# Tuning an antibody against a Listeria bacteriocin immunity protein

The target is a bacteriocin immunity protein from Listeria weihenstephanensis.

Target sequence: MEQGSKQLVHELYNSLEQPDMKEVKDALLKVYAKLKDEDSKDNIALIGPLVKFIYFTAFAQKLHFNEEQNKLIGKLSDIGKTAHPEGLLRPSIRPF

Starting antibody Fv, numbered sequentially along each chain: VH: EVQLVESGGGLIQPGGSLRLSCAASGLTSSNDFMSWVRQAPGKGLEWVSVILGGDLTLYADSVKGRFTISRDNSKNTLYLQMNSLRAEDTAVYYCARDGNRSESWGQGTLVTVSS VL: DIQMTQSPSSLSASVGDRVTITCQASQDVGKFLNWYQQKPGKAPKLLIYDASKLDTGVPSRFSGSGSGTDFTFTISSLQPEDIATYYCQQGYFGSLTFGQGTRLEIK

Every structure and effect on binding here comes from a model's prediction, not from a measurement.

## The charged edge and CDR-L3

The first variant is VL K53R. (Antibody residues carry VH or VL, and unlabelled ones are the target's.) The lysine forms a salt bridge with D20. My read on this mutation: probably no real difference in affinity, so the starting design remains the reference. The arginine only grazes D20, which suggests the bridge contributes little.

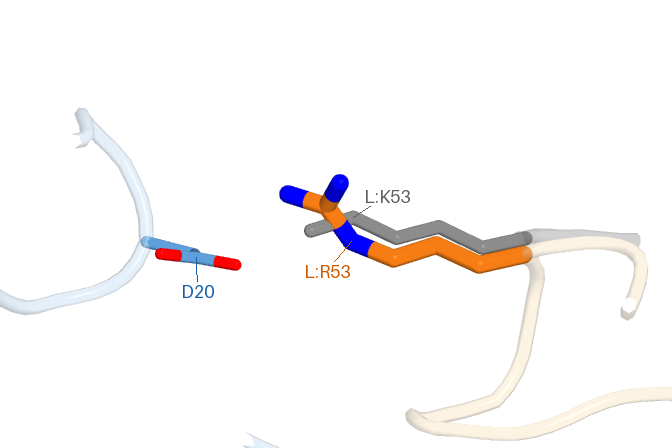
VL K53R beside D20, with the old side chain in gray, the new one in orange and target residues in blue. Dashes in these pictures mark polar contacts in a single prediction; some don't hold up in repeat predictions, and the text doesn't count them.

VH S102R changes a CDR-H3 serine that has no steady contact with the target. Under this mutation, predicted binding is essentially unaffected. The arginine finds no lasting partner either.

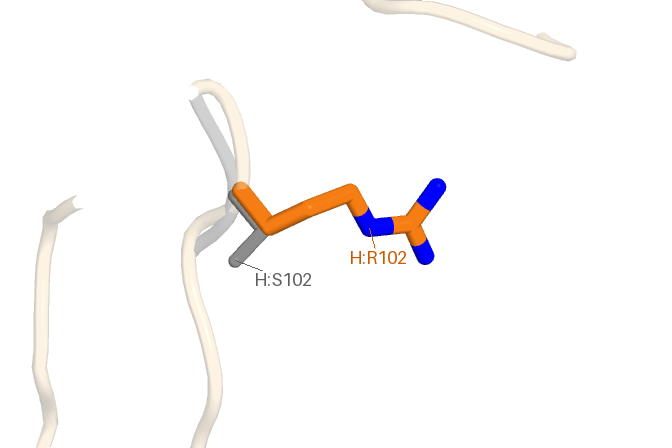
VH S102R, with no target residue near enough to draw.

VL F93M replaces a ring that rests against I93 and R94 in the target's C-terminal loop. The modelled interaction is largely undisturbed. Methionine keeps I93, though both it and VL Y92 lose R94. A flexible hydrophobic side chain seems an adequate substitute here.

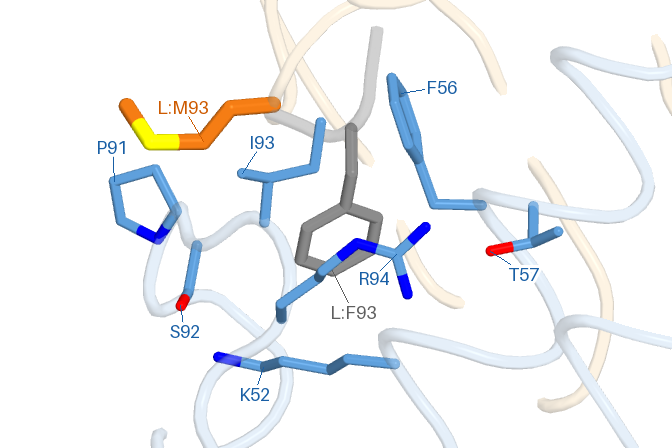
VL F93M near target residues including F56, I93 and R94.

VL L96V shortens a CDR-L3 leucine that lies against F59. The short version: likely better binding, and this becomes the reference. Valine still reaches F59 and VL F93 picks up P95, but VH D98 loses its salt bridge to K62 and VL Y92 lets go of R94. Those contacts don't readily explain the gain.

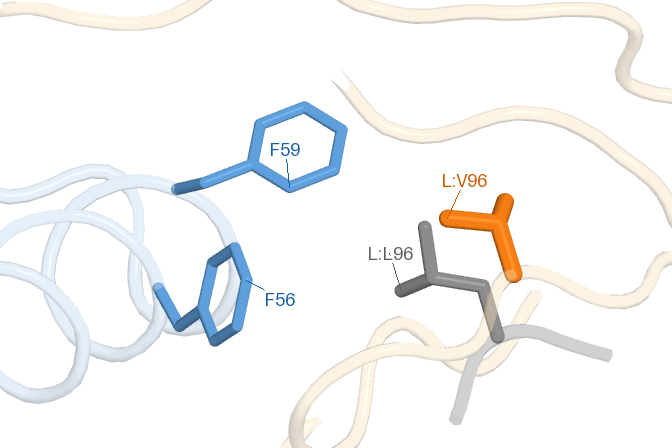
VL L96V beside F56 and F59.

## Around N70, K52 and Q61

VH N31T alters a CDR-H1 asparagine that sits against N70. Its status: predicted affinity diminished versus the reference. Threonine keeps the contact and even adds a hydrogen bond to N70, while the distant bridge from VL K53 to D20 disappears. The cause is unclear, but an extra hydrogen bond is no guarantee of progress.

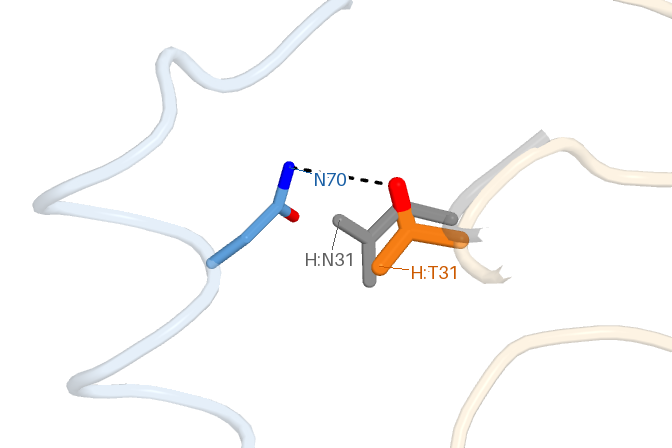
VH N31T beside N70.

The next variant combines VH L56V, VL D50T and VL K53R. The leucine touches K52 and F56, the aspartate brushes Q61, and the lysine pairs with D20. My read: probably no real change in affinity. Valine keeps only K52, threonine hydrogen-bonds to the Q61 backbone, and arginine bridges to D20. Gains and losses may cancel, and none of the three is kept.

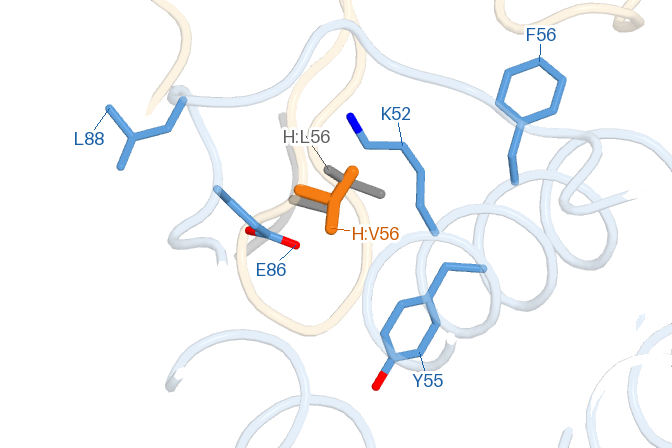
VH L56V near target residues including K52, Y55 and F56.

## The F59 patch and the K62–H64 loop

VL G91L adds a side chain where glycine only just reaches A60. Under this mutation, predicted binding is better, and it joins VL L96V in the reference. Leucine nestles against F56, F59 and A60, taking over the F59 contact from VL V96. The VH D98 bridge to K62 returns, and VL Y92 touches S92 and R94. The likely benefit is that leucine covers a hydrophobic patch that glycine leaves open.

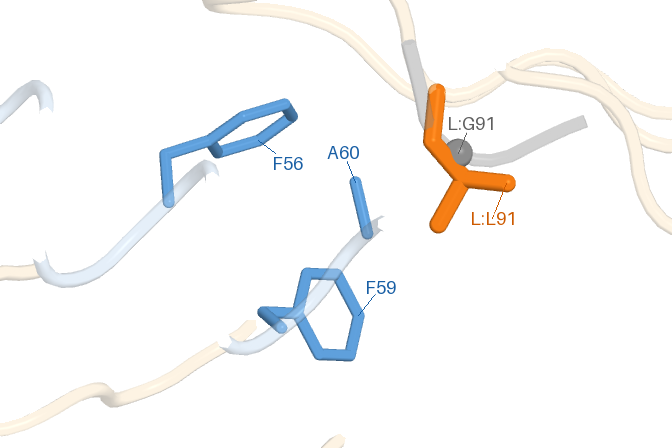
VL G91L with F56, F59 and A60.

VH R101N swaps out an arginine that skims H64. The modelled interaction is about the same. Asparagine makes no steady contact, so the arginine was probably doing little.

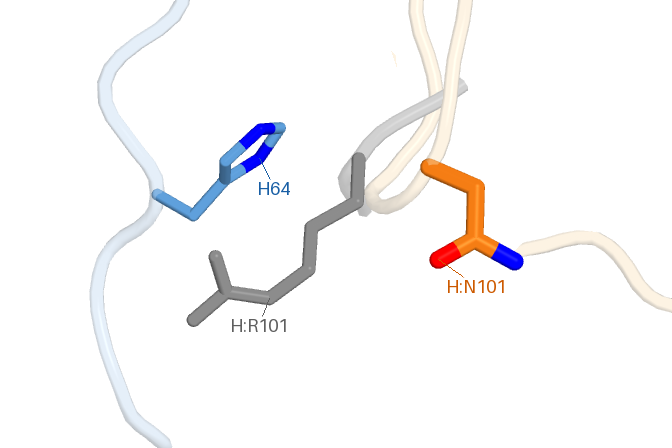
VH R101N near H64.

VL L91H replaces the leucine lying across F56, F59 and A60. In short: likely much worse binding. Histidine holds on to A60 alone, and its CDR-L3 neighbours shed contacts too. A rigid, polar ring appears poorly suited to this greasy spot.

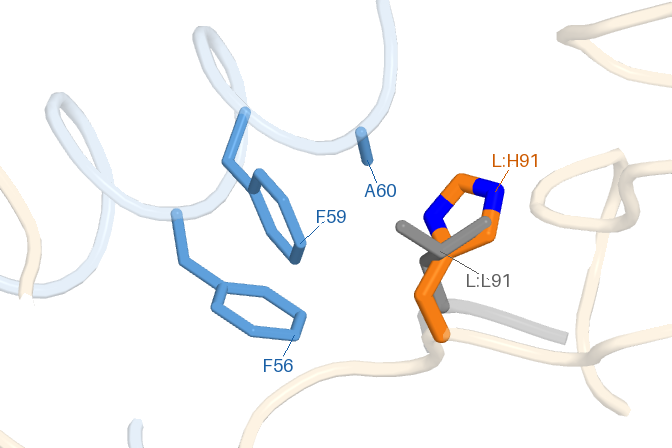
VL L91H with F56, F59 and A60.

VL Y49F removes the hydroxyl from a framework tyrosine that leans on K62. Status: predicted affinity retained. Phenylalanine leans on K62 as well, suggesting that the ring is enough. The reference keeps its tyrosine.

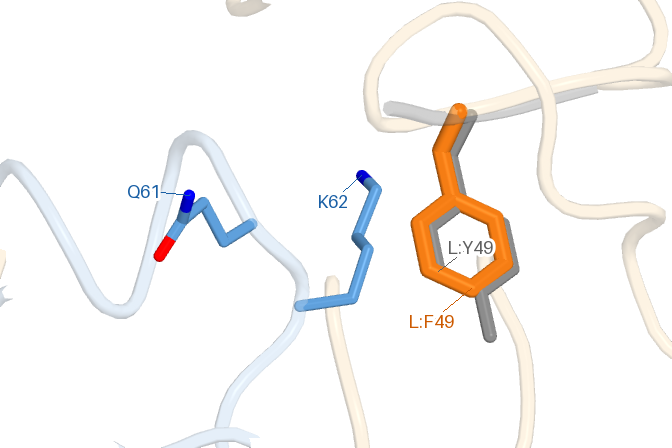
VL Y49F beside Q61 and K62.

VH R101V revisits the arginine at the fringe of H64. My read: probably no real difference in affinity. Like asparagine, valine has no steady partner. With charged, polar and hydrophobic residues faring alike, this position looks peripheral.

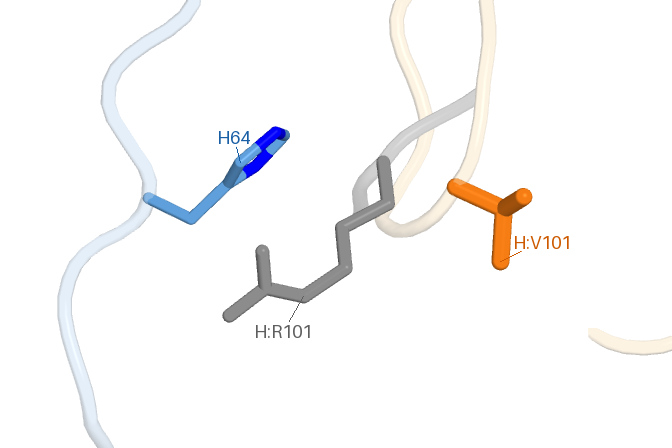
VH R101V near H64.

## The heavy chain along Y55 and F56

VH G53L enlarges a CDR-H2 glycine in faint contact with Y55. With this mutation, predicted binding is far worse. Leucine does reach Y55, but VH F33 loses that residue, VL L91 loses F56, and the VH G54 backbone loses its hydrogen bond to K81. The new bulk probably displaces neighbours that were already well seated.

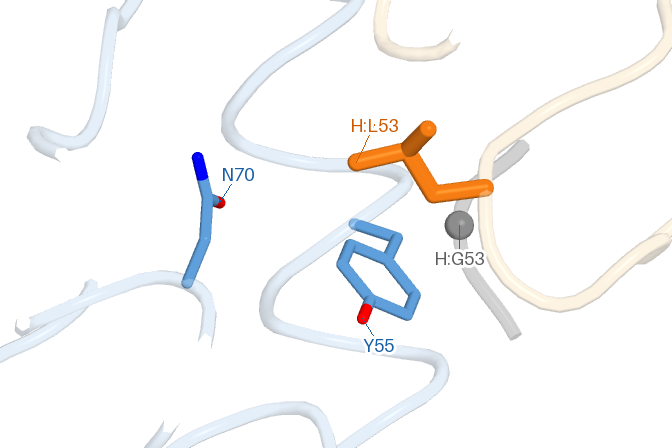
VH G53L with Y55 and N70.

VH N31H, VH F33I and VL L91V come together. In the reference, the asparagine grazes N70, the phenylalanine spans Y55, A58 and F59, and the leucine covers F56, F59 and A60. Due to this trio, the modelled interaction is severely undermined. Histidine settles against N70, but isoleucine keeps only F59 and valine misses F56. Thinner hydrophobic coverage is a plausible cause, though no single mutation can be blamed.

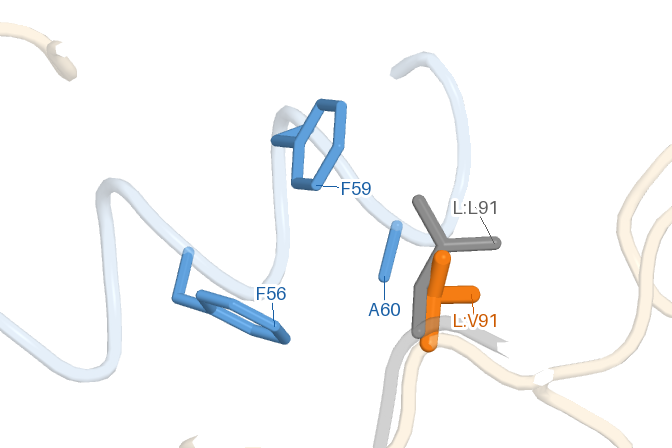
VL L91V with F56, F59 and A60.

VH L58W changes a CDR-H2 leucine resting on F56. The short version: likely a large loss in binding. Tryptophan touches both K52 and F56, and nearby residues add polar contacts. However, VH L52 comes away from F56 and F59, and VH G54 loses its bond to K81. The double ring may be too big, shifting the loop off the hydrophobic patch.

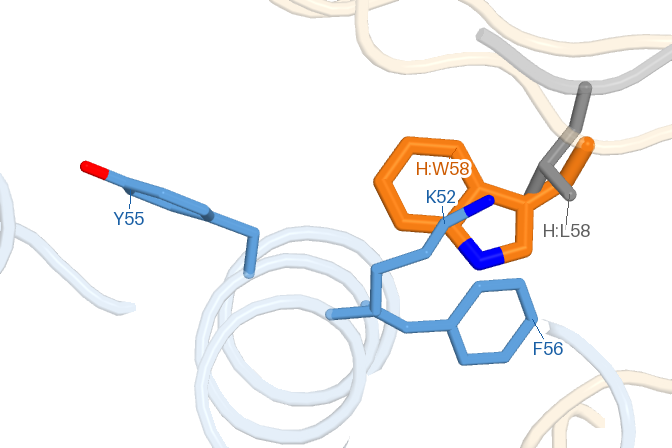
VH L58W with K52, Y55 and F56.

## The rim and the C-terminal loop

Another variant combines VH L58F, VH N100P and VL F32Y. The leucine rests on F56, the asparagine hardly reaches H64, and the phenylalanine touches E23, A60 and Q61. Status: predicted affinity improved, and all three enter the reference.

VH F58 stays on F56 without dislodging VH L52, and VH P100 lies against H64. VL Y32 keeps A60 and Q61 while hydrogen-bonding to E23, whose carboxylate is a natural partner for a hydroxyl. VL L91 gives up F56. Any of the three mutations could be responsible for the gain.

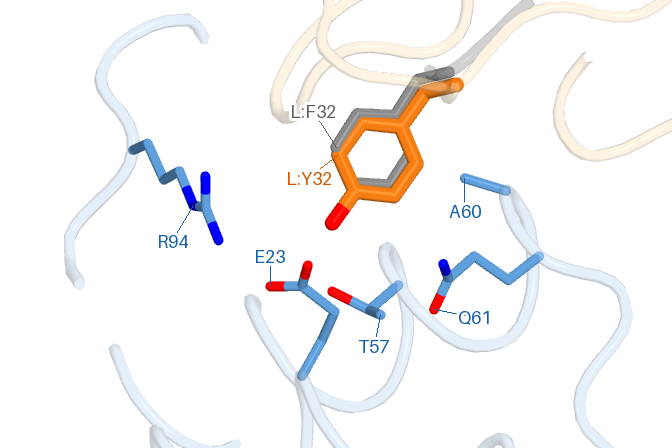
VL F32Y near target residues including E23, A60 and Q61.

VL F93W enlarges a ring that now touches K52, F53, F56, I93, R94 and P95. My read: probably no real change in affinity, so phenylalanine stays. Tryptophan trades I93 for P91 and hydrogen-bonds to that residue's backbone. Together with the methionine result, this suggests an accommodating site where extra size earns little.

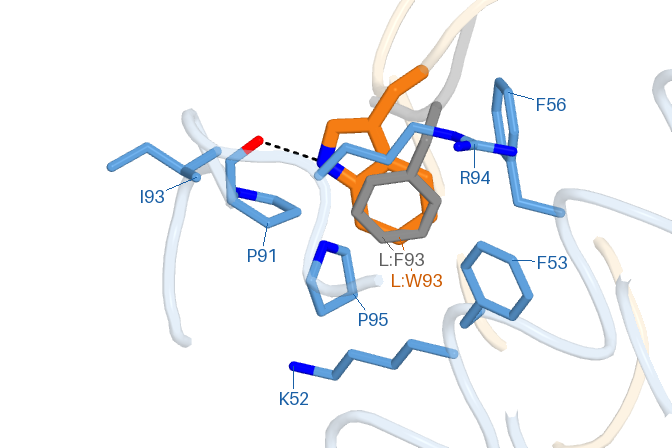
VL F93W among target residues including F53, F56, P91 and R94.

VH N31D, VH G53P and VH P100L replace residues that touch N70, graze Y55 and rest on H64, respectively. Under these mutations, predicted binding is much worse. Aspartate hydrogen-bonds to N70, proline meets Y55, and leucine keeps H64 while adding a backbone hydrogen bond. VH F33 loses Y55, just as it does with VH G53L. That makes position 53 a suspect, though this variant doesn't isolate it.

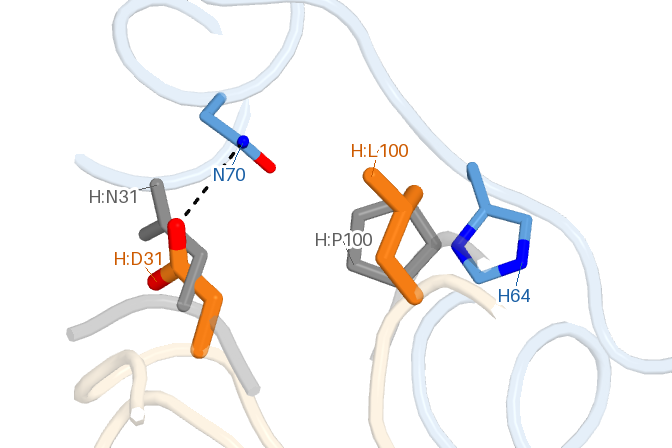
VH P100L and VH N31D with H64 and N70.

VH S35P, VL Y32F and VL F93Y form another trio. The serine brushes F59, the tyrosine bonds to E23 and touches A60 and Q61, and the phenylalanine sits between F56 and the C-terminal loop. Due to these changes, the modelled interaction is weakened, and the reference stands. Proline reaches F59 and VL Y93 bonds to the P91 backbone, but VL F32 cannot hydrogen-bond to E23. That loss, or backbone strain from proline, could account for the result.

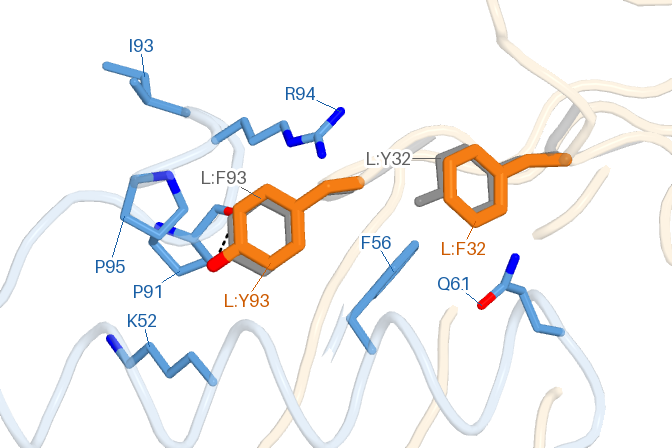
VL F93Y and VL Y32F near target residues including F56, Q61, P91 and R94.

## What this target wants

The best design carries VH L58F, VH N100P, VL F32Y, VL G91L and VL L96V. It is predicted to bind far better than the starting antibody, with a confidently modelled interface.

Its sequence: VH: EVQLVESGGGLIQPGGSLRLSCAASGLTSSNDFMSWVRQAPGKGLEWVSVILGGDLTFYADSVKGRFTISRDNSKNTLYLQMNSLRAEDTAVYYCARDGPRSESWGQGTLVTVSS VL: DIQMTQSPSSLSASVGDRVTITCQASQDVGKYLNWYQQKPGKAPKLLIYDASKLDTGVPSRFSGSGSGTDFTFTISSLQPEDIATYYCQQLYFGSVTFGQGTRLEIK

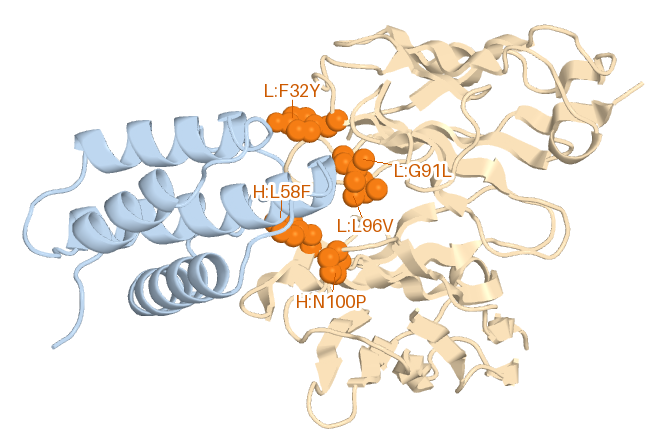
The whole complex, with the target in pale blue, the antibody in pale orange and side chains that differ from the start as orange spheres.

The predictions favor close hydrophobic coverage of the helical patch formed by Y55, F56, A58, F59 and A60. VH F33, VH V50, VH L52 and VH F58 supply it from the heavy chain. From the light chain, leucine at VL 91 and valine at VL 96 are the two choices that each help on their own. VL 93 reaches toward the C-terminal loop and tolerates phenylalanine, methionine or tryptophan.

Around that patch, the best model pairs K62 with the acidic VH D98 and VH E103, E23 with the hydroxyl of VL Y32, and H64 with VH P100. VH 101 and VH 102 offer little leverage.

The predictions favor keeping glycine at VH 53 and asparagine at VH 31, and avoiding histidine at VL 91 and tryptophan at VH 58. Above all, they argue against adding a contact at the rim if it pulls existing side chains off Y55, F56 or F59.